User: The target is the helicase ATP-binding domain of the Bacillus subtilis replication restart protein PriA: TLDSDEHKVFLLHGVTGSGKTEIYLQSIEKVLAKGKEAIVLVPEISLTPQMVNRFKGRFGSQVAVMHSGLSTGEKYDEWRKIHRKEVRLVVGARSAIFAPFENLGMIIIDEEHESSYKQEEMPRYHAKEVAIKRAEHHSCPVVLGSATPTLESYARAQKGVYELLSL

The starting minibinder is: MSEEIKELIKQIRELIGEADEVIEEIRKKGDSPEAREMVRVLKLAIEVYKEVLEEDGDNLEELKRSRETFAETVGLHRAVQ

Modelled complex:
Amino acid sequence: TLDSDEHKVFLLHGVTGSGKTEIYLQSIEKVLAKGKEAIVLVPEISLTPQMVNRFKGRFGSQVAVMHSGLSTGEKYDEWRKIHRKEVRLVVGARSAIFAPFENLGMIIIDEEHESSYKQEEMPRYHAKEVAIKRAEHHSCPVVLGSATPTLESYARAQKGVYELLSL
Amino acid sequence: MSEEIKELIKQIRELIGEADEVIEEIRKKGDSPEAREMVRVLKLAIEVYKEVLEEDGDNLEELKRSRETFAETVGLHRAVQ
Repeated sequence: TLDSDEHKVFLLHGVTGSGKTEIYLQSIEKVLAKGKEAIVLVPEISLTPQMVNRFKGRFGSQVAVMHSGLSTGEKYDEWRKIHRKEVRLVVGARSAIFAPFENLGMIIIDEEHESSYKQEEMPRYHAKEVAIKRAEHHSCPVVLGSATPTLESYARAQKGVYELLSL
Repeated sequence: MSEEIKELIKQIRELIGEADEVIEEIRKKGDSPEAREMVRVLKLAIEVYKEVLEEDGDNLEELKRSRETFAETVGLHRAVQ
């Protein structure tokens, strides 16, 4: 259901422990099987070694990780891997939405309700807005995951602008 | 070197200049950790595409892909200004 629509936004509503991460992993598997690429955004505070290892354990060397704990050289190496097509999935914080993938097949924003996805300091942006713009360009879906969706996102799902999926 | 390759190289160099302009615009607006991170991302992109010019400067397919991905990167960062 998540794997072929052009520009479509899904709101994946499920409590912690409901299986959202496994759904992300299974959806990414399908995207990678098509030869396409994926971005997964998580809040910086949630981007733990344990979370990273969930993705690396499933996808091995195909994963680039972009977070504030990386040195400048490590960030350069990850960006270079993306450009050289050595990796096809990035897991990272807000700024990972800018990763230079050629052929995106899916963008996932976990904990979409988190205020940290809005950069309040200049230059201001919302990761969700950039994700939707990129998904339009690449003709791929956006998956917004949350146990506590924002009122705005839930209202958009009620209007049919986003497609609601409940776990 | 074909004319198409020469034109793509020129376009990538122009994008480097555009990225530098965006960096300057960000710096004028402030020096927060968030602004520094955006500048760092753009600088990393510039370094990657400079490497493409040095290592793949005669590779038509790589230059085409690089122009497209770099243009998107610069455009996204400019759009958030």

Where do they meet?

Advisor: Mainly along the binder's second and third helices. Helix 2 runs across the target's K75, Y76, W79, R80, H83 and R84, and its first turns approach the target loop from Q119 to Y125. Helix 3 reaches the target's H83, F98, E102, R134 and H138. All structures and outcomes here come from computer prediction, not from experimental measurement. Each trial mutates the binder and is compared with the incumbent, the best design so far.

User: The binder's E47, in helix 2, rests against the target's Y76. What does E47F do?

Advisor: Predicted affinity is about the same. F47 also lies against Y76, so an aromatic ring seems to offer no advantage over glutamate here. The starting design remains the incumbent.

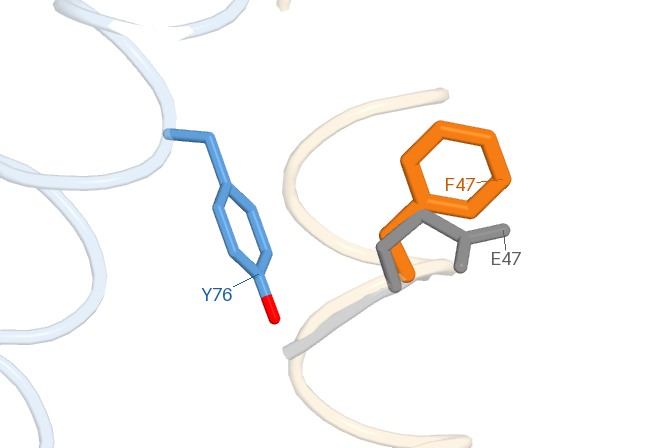
E47F beside the target's Y76, with the old side chain gray, the new one orange and target residues blue. In every panel, a dashed line is a polar contact in that particular model; the text counts only contacts that most of the models share.

User: In helix 3, E72 forms a salt bridge with the target's R134 and a hydrogen bond with H138. What about E72P?

Advisor: The modelled interaction gets far weaker, and the mutation is dropped. The complex has no reliable predicted arrangement, so its contacts cannot be read. Proline lacks both the carboxylate and a backbone NH, and may disrupt the helix as well as those bonds.

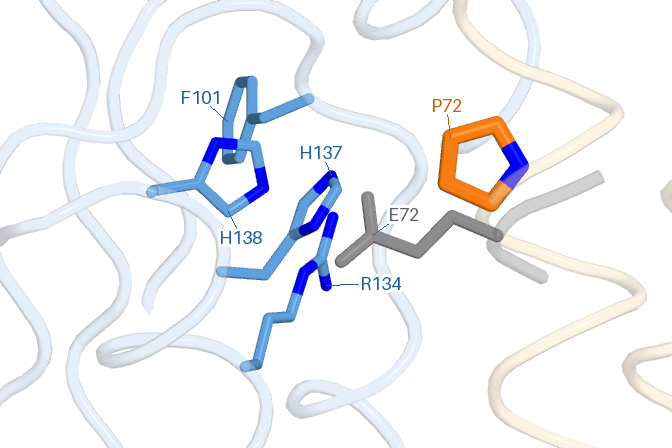
E72P with the target's F101, R134, H137 and H138.

User: E51, in helix 2, hydrogen-bonds to the target's Y76 and makes a salt bridge with R80. How does E51L fare?

Advisor: It is expected to reduce affinity, so E51 stays. Leucine still touches R80 but makes neither polar bond, and its nonpolar contact apparently falls short of replacing them.

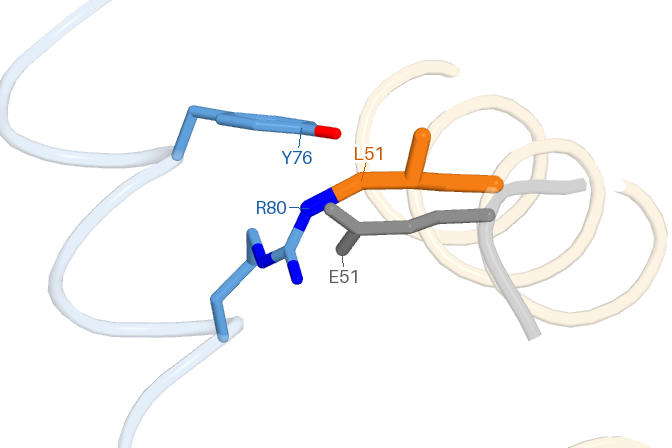
E51L with the target's Y76 and R80.

User: Next door, V52 sits against the target's H83. And V52M?

Advisor: Predicted binding is essentially unchanged, and valine is kept. Methionine only grazes the target's H83 and R84, so the longer chain seems to find little to hold.

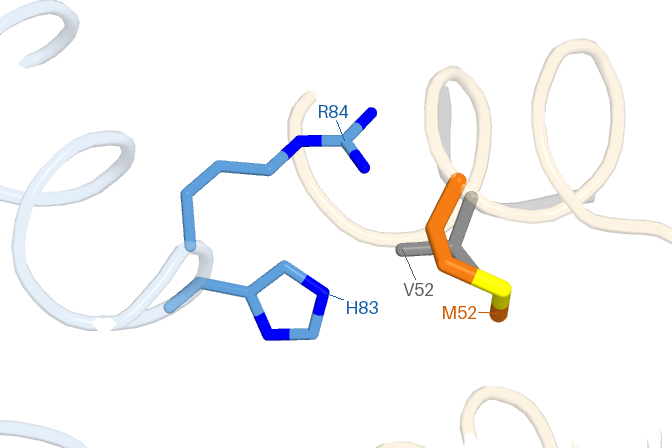
V52M with the target's H83 and R84.

User: E34, at the start of helix 2, touches the target's Q119 and E121. What happens with E34S?

Advisor: The modelled interaction is about as strong as before. Serine keeps the Q119 contact and loses E121, which gains a hydrogen bond from the binder's S32. These changes may cancel, and the incumbent stands.

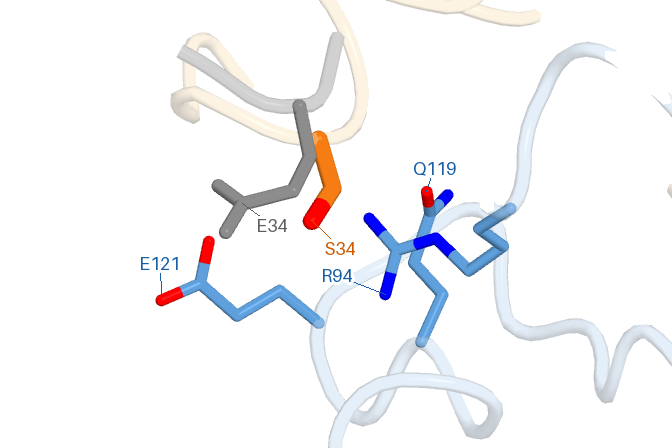
E34S with the target's R94, Q119 and E121.

User: Y49, also in helix 2, leans on the target's H83. What does Y49F give?

Advisor: No clear shift in predicted affinity, so tyrosine stays. The ring still meets H83, though the binder's V52 loses touch with that histidine. The hydroxyl appears dispensable in this design.

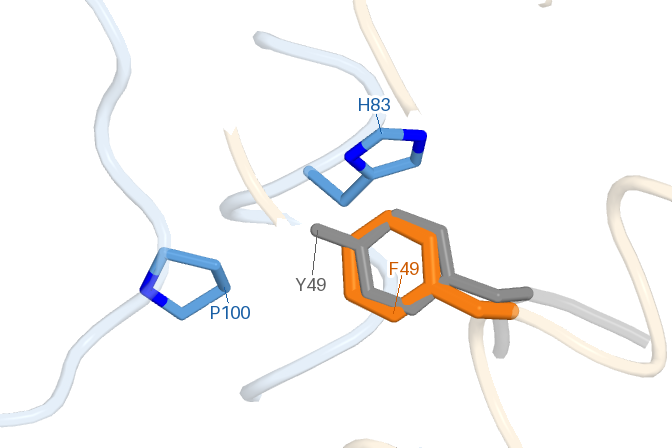
Y49F with the target's H83 and P100.

User: R65, in helix 3, contacts the target's K85 and forms a salt bridge with E102. What about R65T?

Advisor: That is predicted to weaken binding and is not kept. Threonine still touches E102, but the salt bridge and the K85 contact are gone, probably because it lacks arginine's charge and reach.

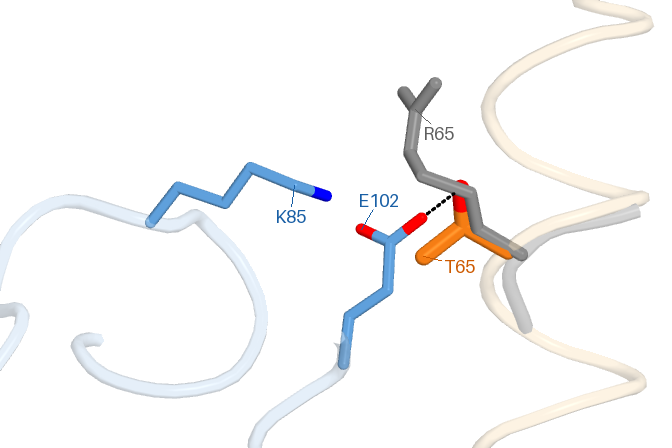
R65T with the target's K85 and E102.

User: R40, in helix 2, lies against the target's K75, their positive charges close together. How does R40E fare?

Advisor: Predicted affinity is much higher, and this becomes the incumbent. E40 forms a salt bridge with K75, so the likely cause is repulsion turned into attraction. Nearby contacts shift too. The binder's K29 moves from the target's M122 to P123, S32 leaves E121 to hydrogen-bond with the P123 backbone, and E34 trades Q119 for R94.

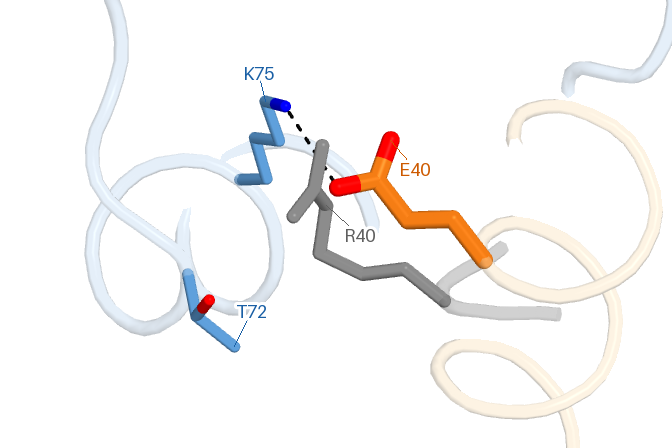
R40E with the target's T72 and K75.

User: In this incumbent, E34 makes a salt bridge with the target's R94 and touches R124 and Y125. What does E34S do here?

Advisor: It is expected to enhance affinity, making R40E+E34S the incumbent. Serine hydrogen-bonds to R94, Q119 and the Y125 backbone, and its own backbone bonds to Q119. The binder's S32, P33 and E37 gain contacts with the target's E121, Q119 and Y125 respectively, while I26 leaves P123. A small polar residue probably lets the helix tip nestle into the loop, outweighing the lost salt bridge. The same mutation made no clear difference before, so its value seems to depend on the arrangement that R40E brings.

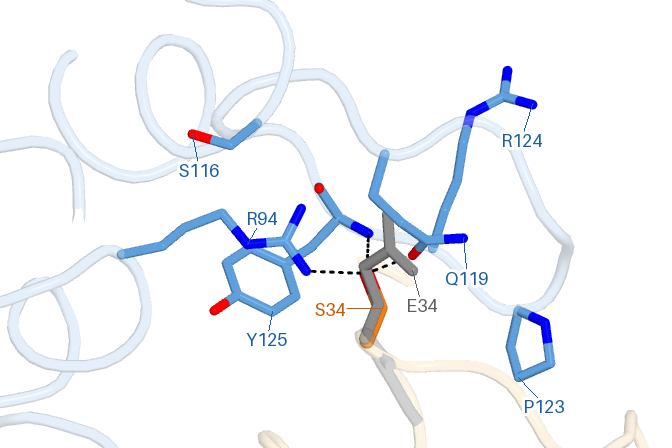
E34S with the target's R94, S116, Q119, P123, R124 and Y125.

User: E72 still pairs with the target's R134, hydrogen-bonds to H138 and now touches H137. And E72Q?

Advisor: The modelled interaction gets weaker, so glutamate is retained. Glutamine keeps the H138 hydrogen bond but loses R134 and H137, even as the binder's R65 recovers a salt bridge with the target's E102 that the incumbent lacks. Since glutamine is nearly the same shape, the negative charge is probably what matters.

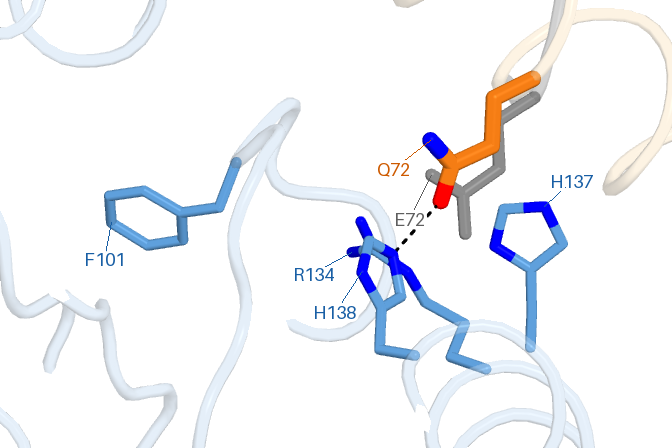
E72Q with the target's F101, R134, H137 and H138.

User: M38, in helix 2, rests on the target's Y125. What comes of M38I?

Advisor: It is expected to hurt binding badly, and methionine stays. Isoleucine touches both Y125 and P123, but the binder's K29 and S32 lose their hold on the target's P123 and E121. A stiff, branched side chain may crowd the loop where flexible methionine adapts.

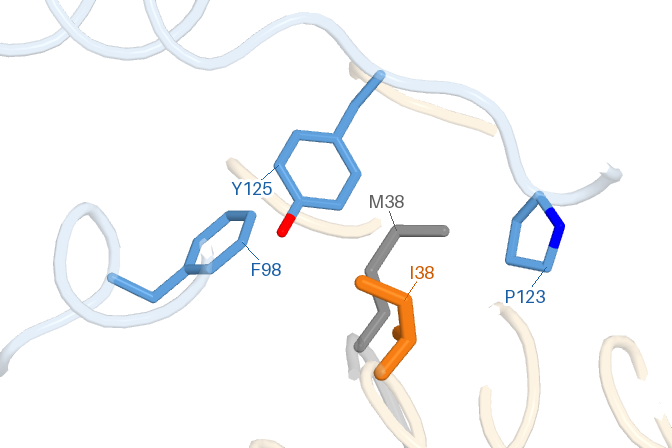
M38I with the target's F98, P123 and Y125.

User: E55, at the far end of helix 2, forms salt bridges with the target's R80 and R84. What about E55S?

Advisor: Predicted affinity is lower, and the incumbent holds. Serine makes no lasting contact with the target, and the binder's Y49 slips off H83. Those arginines likely need a charged partner long enough to reach them.

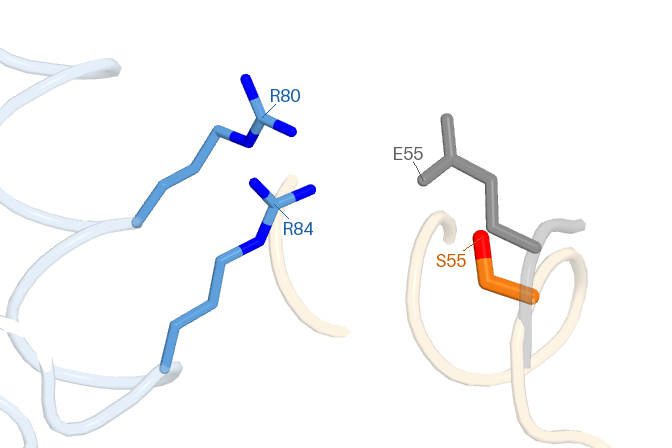
E55S with the target's R80 and R84.

User: E51 now pairs with both R80 and R84 and still hydrogen-bonds to the target's Y76. How does E51F fare?

Advisor: Modelled binding hardly changes, and the mutation is not adopted. Phenylalanine keeps only the R80 contact, just as leucine did. Its ring might compensate through a cation–π interaction that leucine cannot make, but the two were tried in different designs, and the contacts alone do not explain the difference.

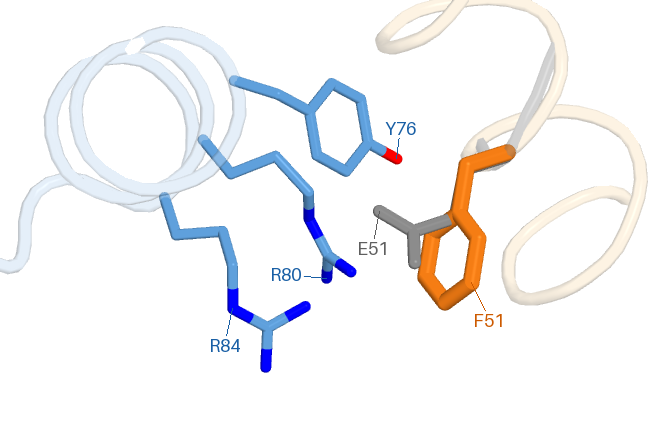
E51F with the target's Y76, R80 and R84.

User: L76, in the binder's helix 3, nestles among the target's F98, K133 and R134. What does L76Y do?

Advisor: The modelled interaction gets much weaker, so leucine remains. Tyrosine touches the same residues and the R65 salt bridge returns, but the binder's K29, S32 and P33 lose contacts with the target's P123 and Q119. The larger ring may shift the whole binder, loosening its hold on the loop.

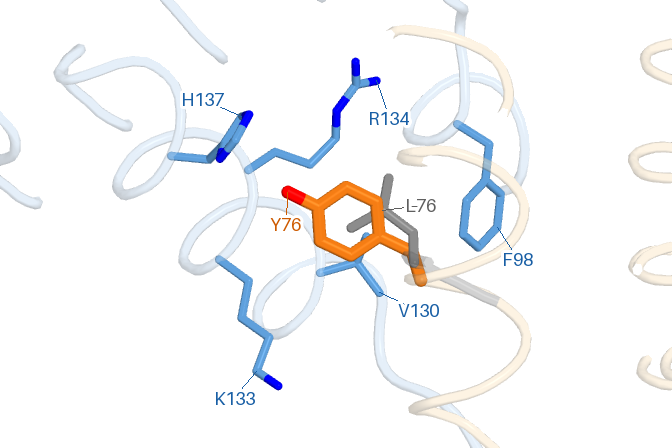
L76Y with the target's F98, V130, K133, R134 and H137.

User: Y49 still leans on the target's H83. What does Y49F do in the current incumbent?

Advisor: This time it is predicted to weaken binding sharply, and it is set aside. F49 keeps the H83 contact, while the distant loop contacts rearrange. The binder's K29 and S32 lose the target's P123 and E121, as I26 gains P123, S32 bonds to the M122 backbone and S34 lies against Q119. The local contacts do not explain why the hydroxyl matters now, but a mutation tolerated in one design need not be tolerated in another.

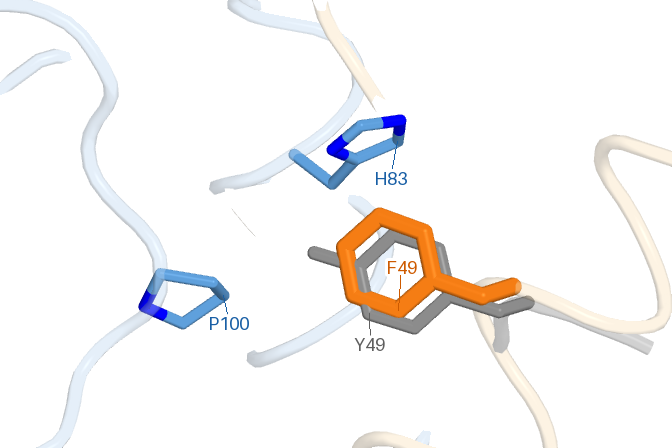
Y49F with the target's H83 and P100.

User: E37, in helix 2, forms a salt bridge with the target's R94, hydrogen-bonds to Y125 and touches S95. And E37L?

Advisor: Predicted affinity is far lower, so E37 stays. Leucine merely brushes R94 and S95. The binder's P33 also loses the target's Q119, and S34 loses R124 and its bond to the Y125 backbone. The carboxylate probably anchors this whole polar network.

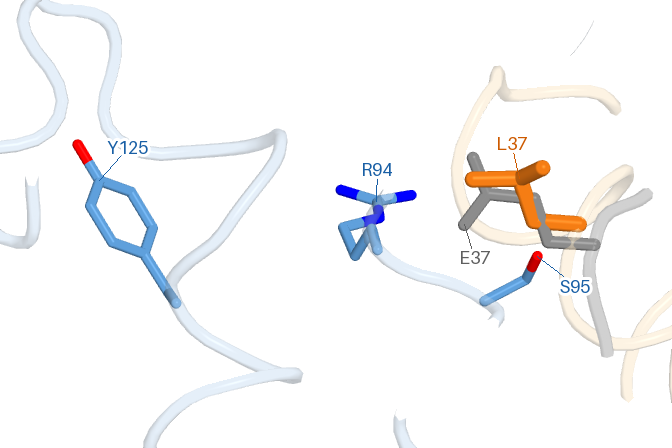
E37L with the target's R94, S95 and Y125.

User: L44, midway along helix 2, lies against the target's K75, Y76 and W79. What about L44E?

Advisor: It is expected to reduce affinity and is not carried forward. Glutamate hydrogen-bonds to W79, and the R65 salt bridge reappears, but the Y76 contact is lost and no salt bridge forms with K75. This aromatic patch likely suits a nonpolar residue better than a partly buried charge.

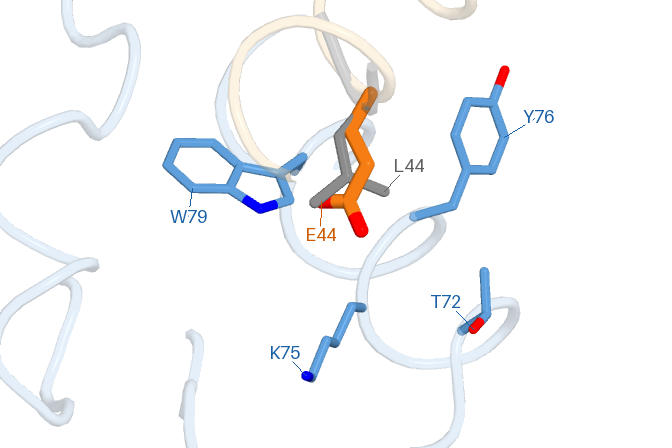
L44E with the target's T72, K75, Y76 and W79.

User: Which design comes out best overall?

Advisor: R40E+E34S, with a confidently modelled interface and much higher predicted affinity than the start. Its sequence is: MSEEIKELIKQIRELIGEADEVIEEIRKKGDSPSAREMVEVLKLAIEVYKEVLEEDGDNLEELKRSRETFAETVGLHRAVQ

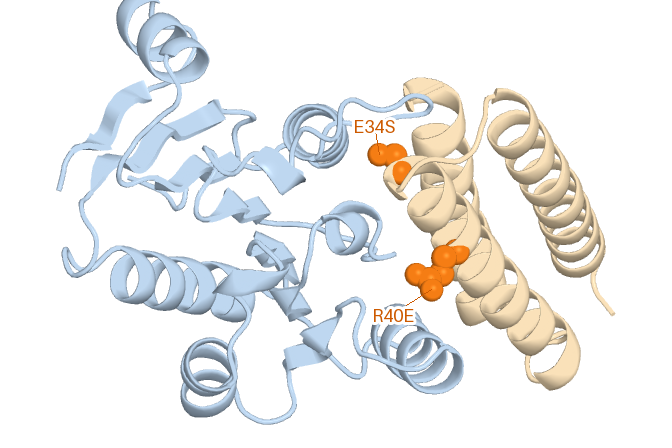
The whole final complex, with the target pale blue, the binder pale orange and the side chains that differ from the start as orange spheres.

User: What does this target want from a binder?

Advisor: The predictions favor glutamates facing its basic residues: binder position 40 at K75, 37 at R94, 55 at R80 and R84, and 72 at R134. Glutamate also suits 51, although phenylalanine is tolerated there. At 65, facing the target's K85 and E102, they prefer arginine to threonine.

Between these charges they favor well-fitted nonpolar side chains: leucine at 44 against the target's Y76 and W79, leucine at 76 against F98, and methionine at 38 against Y125. Once E40 is present, a small hydrogen-bonding serine at 34 suits the target's Q119 to Y125 loop, and tyrosine is preferred at 49. Positions 47 and 52 show no gain from the larger residues tried.

The changes to avoid, by these predictions, are a positive charge at 40, loss of the acids at 37, 55 or 72, proline at 72, leucine at 51, an acid at 44, branching at 38 and extra bulk at 76. Several of the largest predicted losses come with disturbed contacts at the target's loop, even when the mutation lies far from it.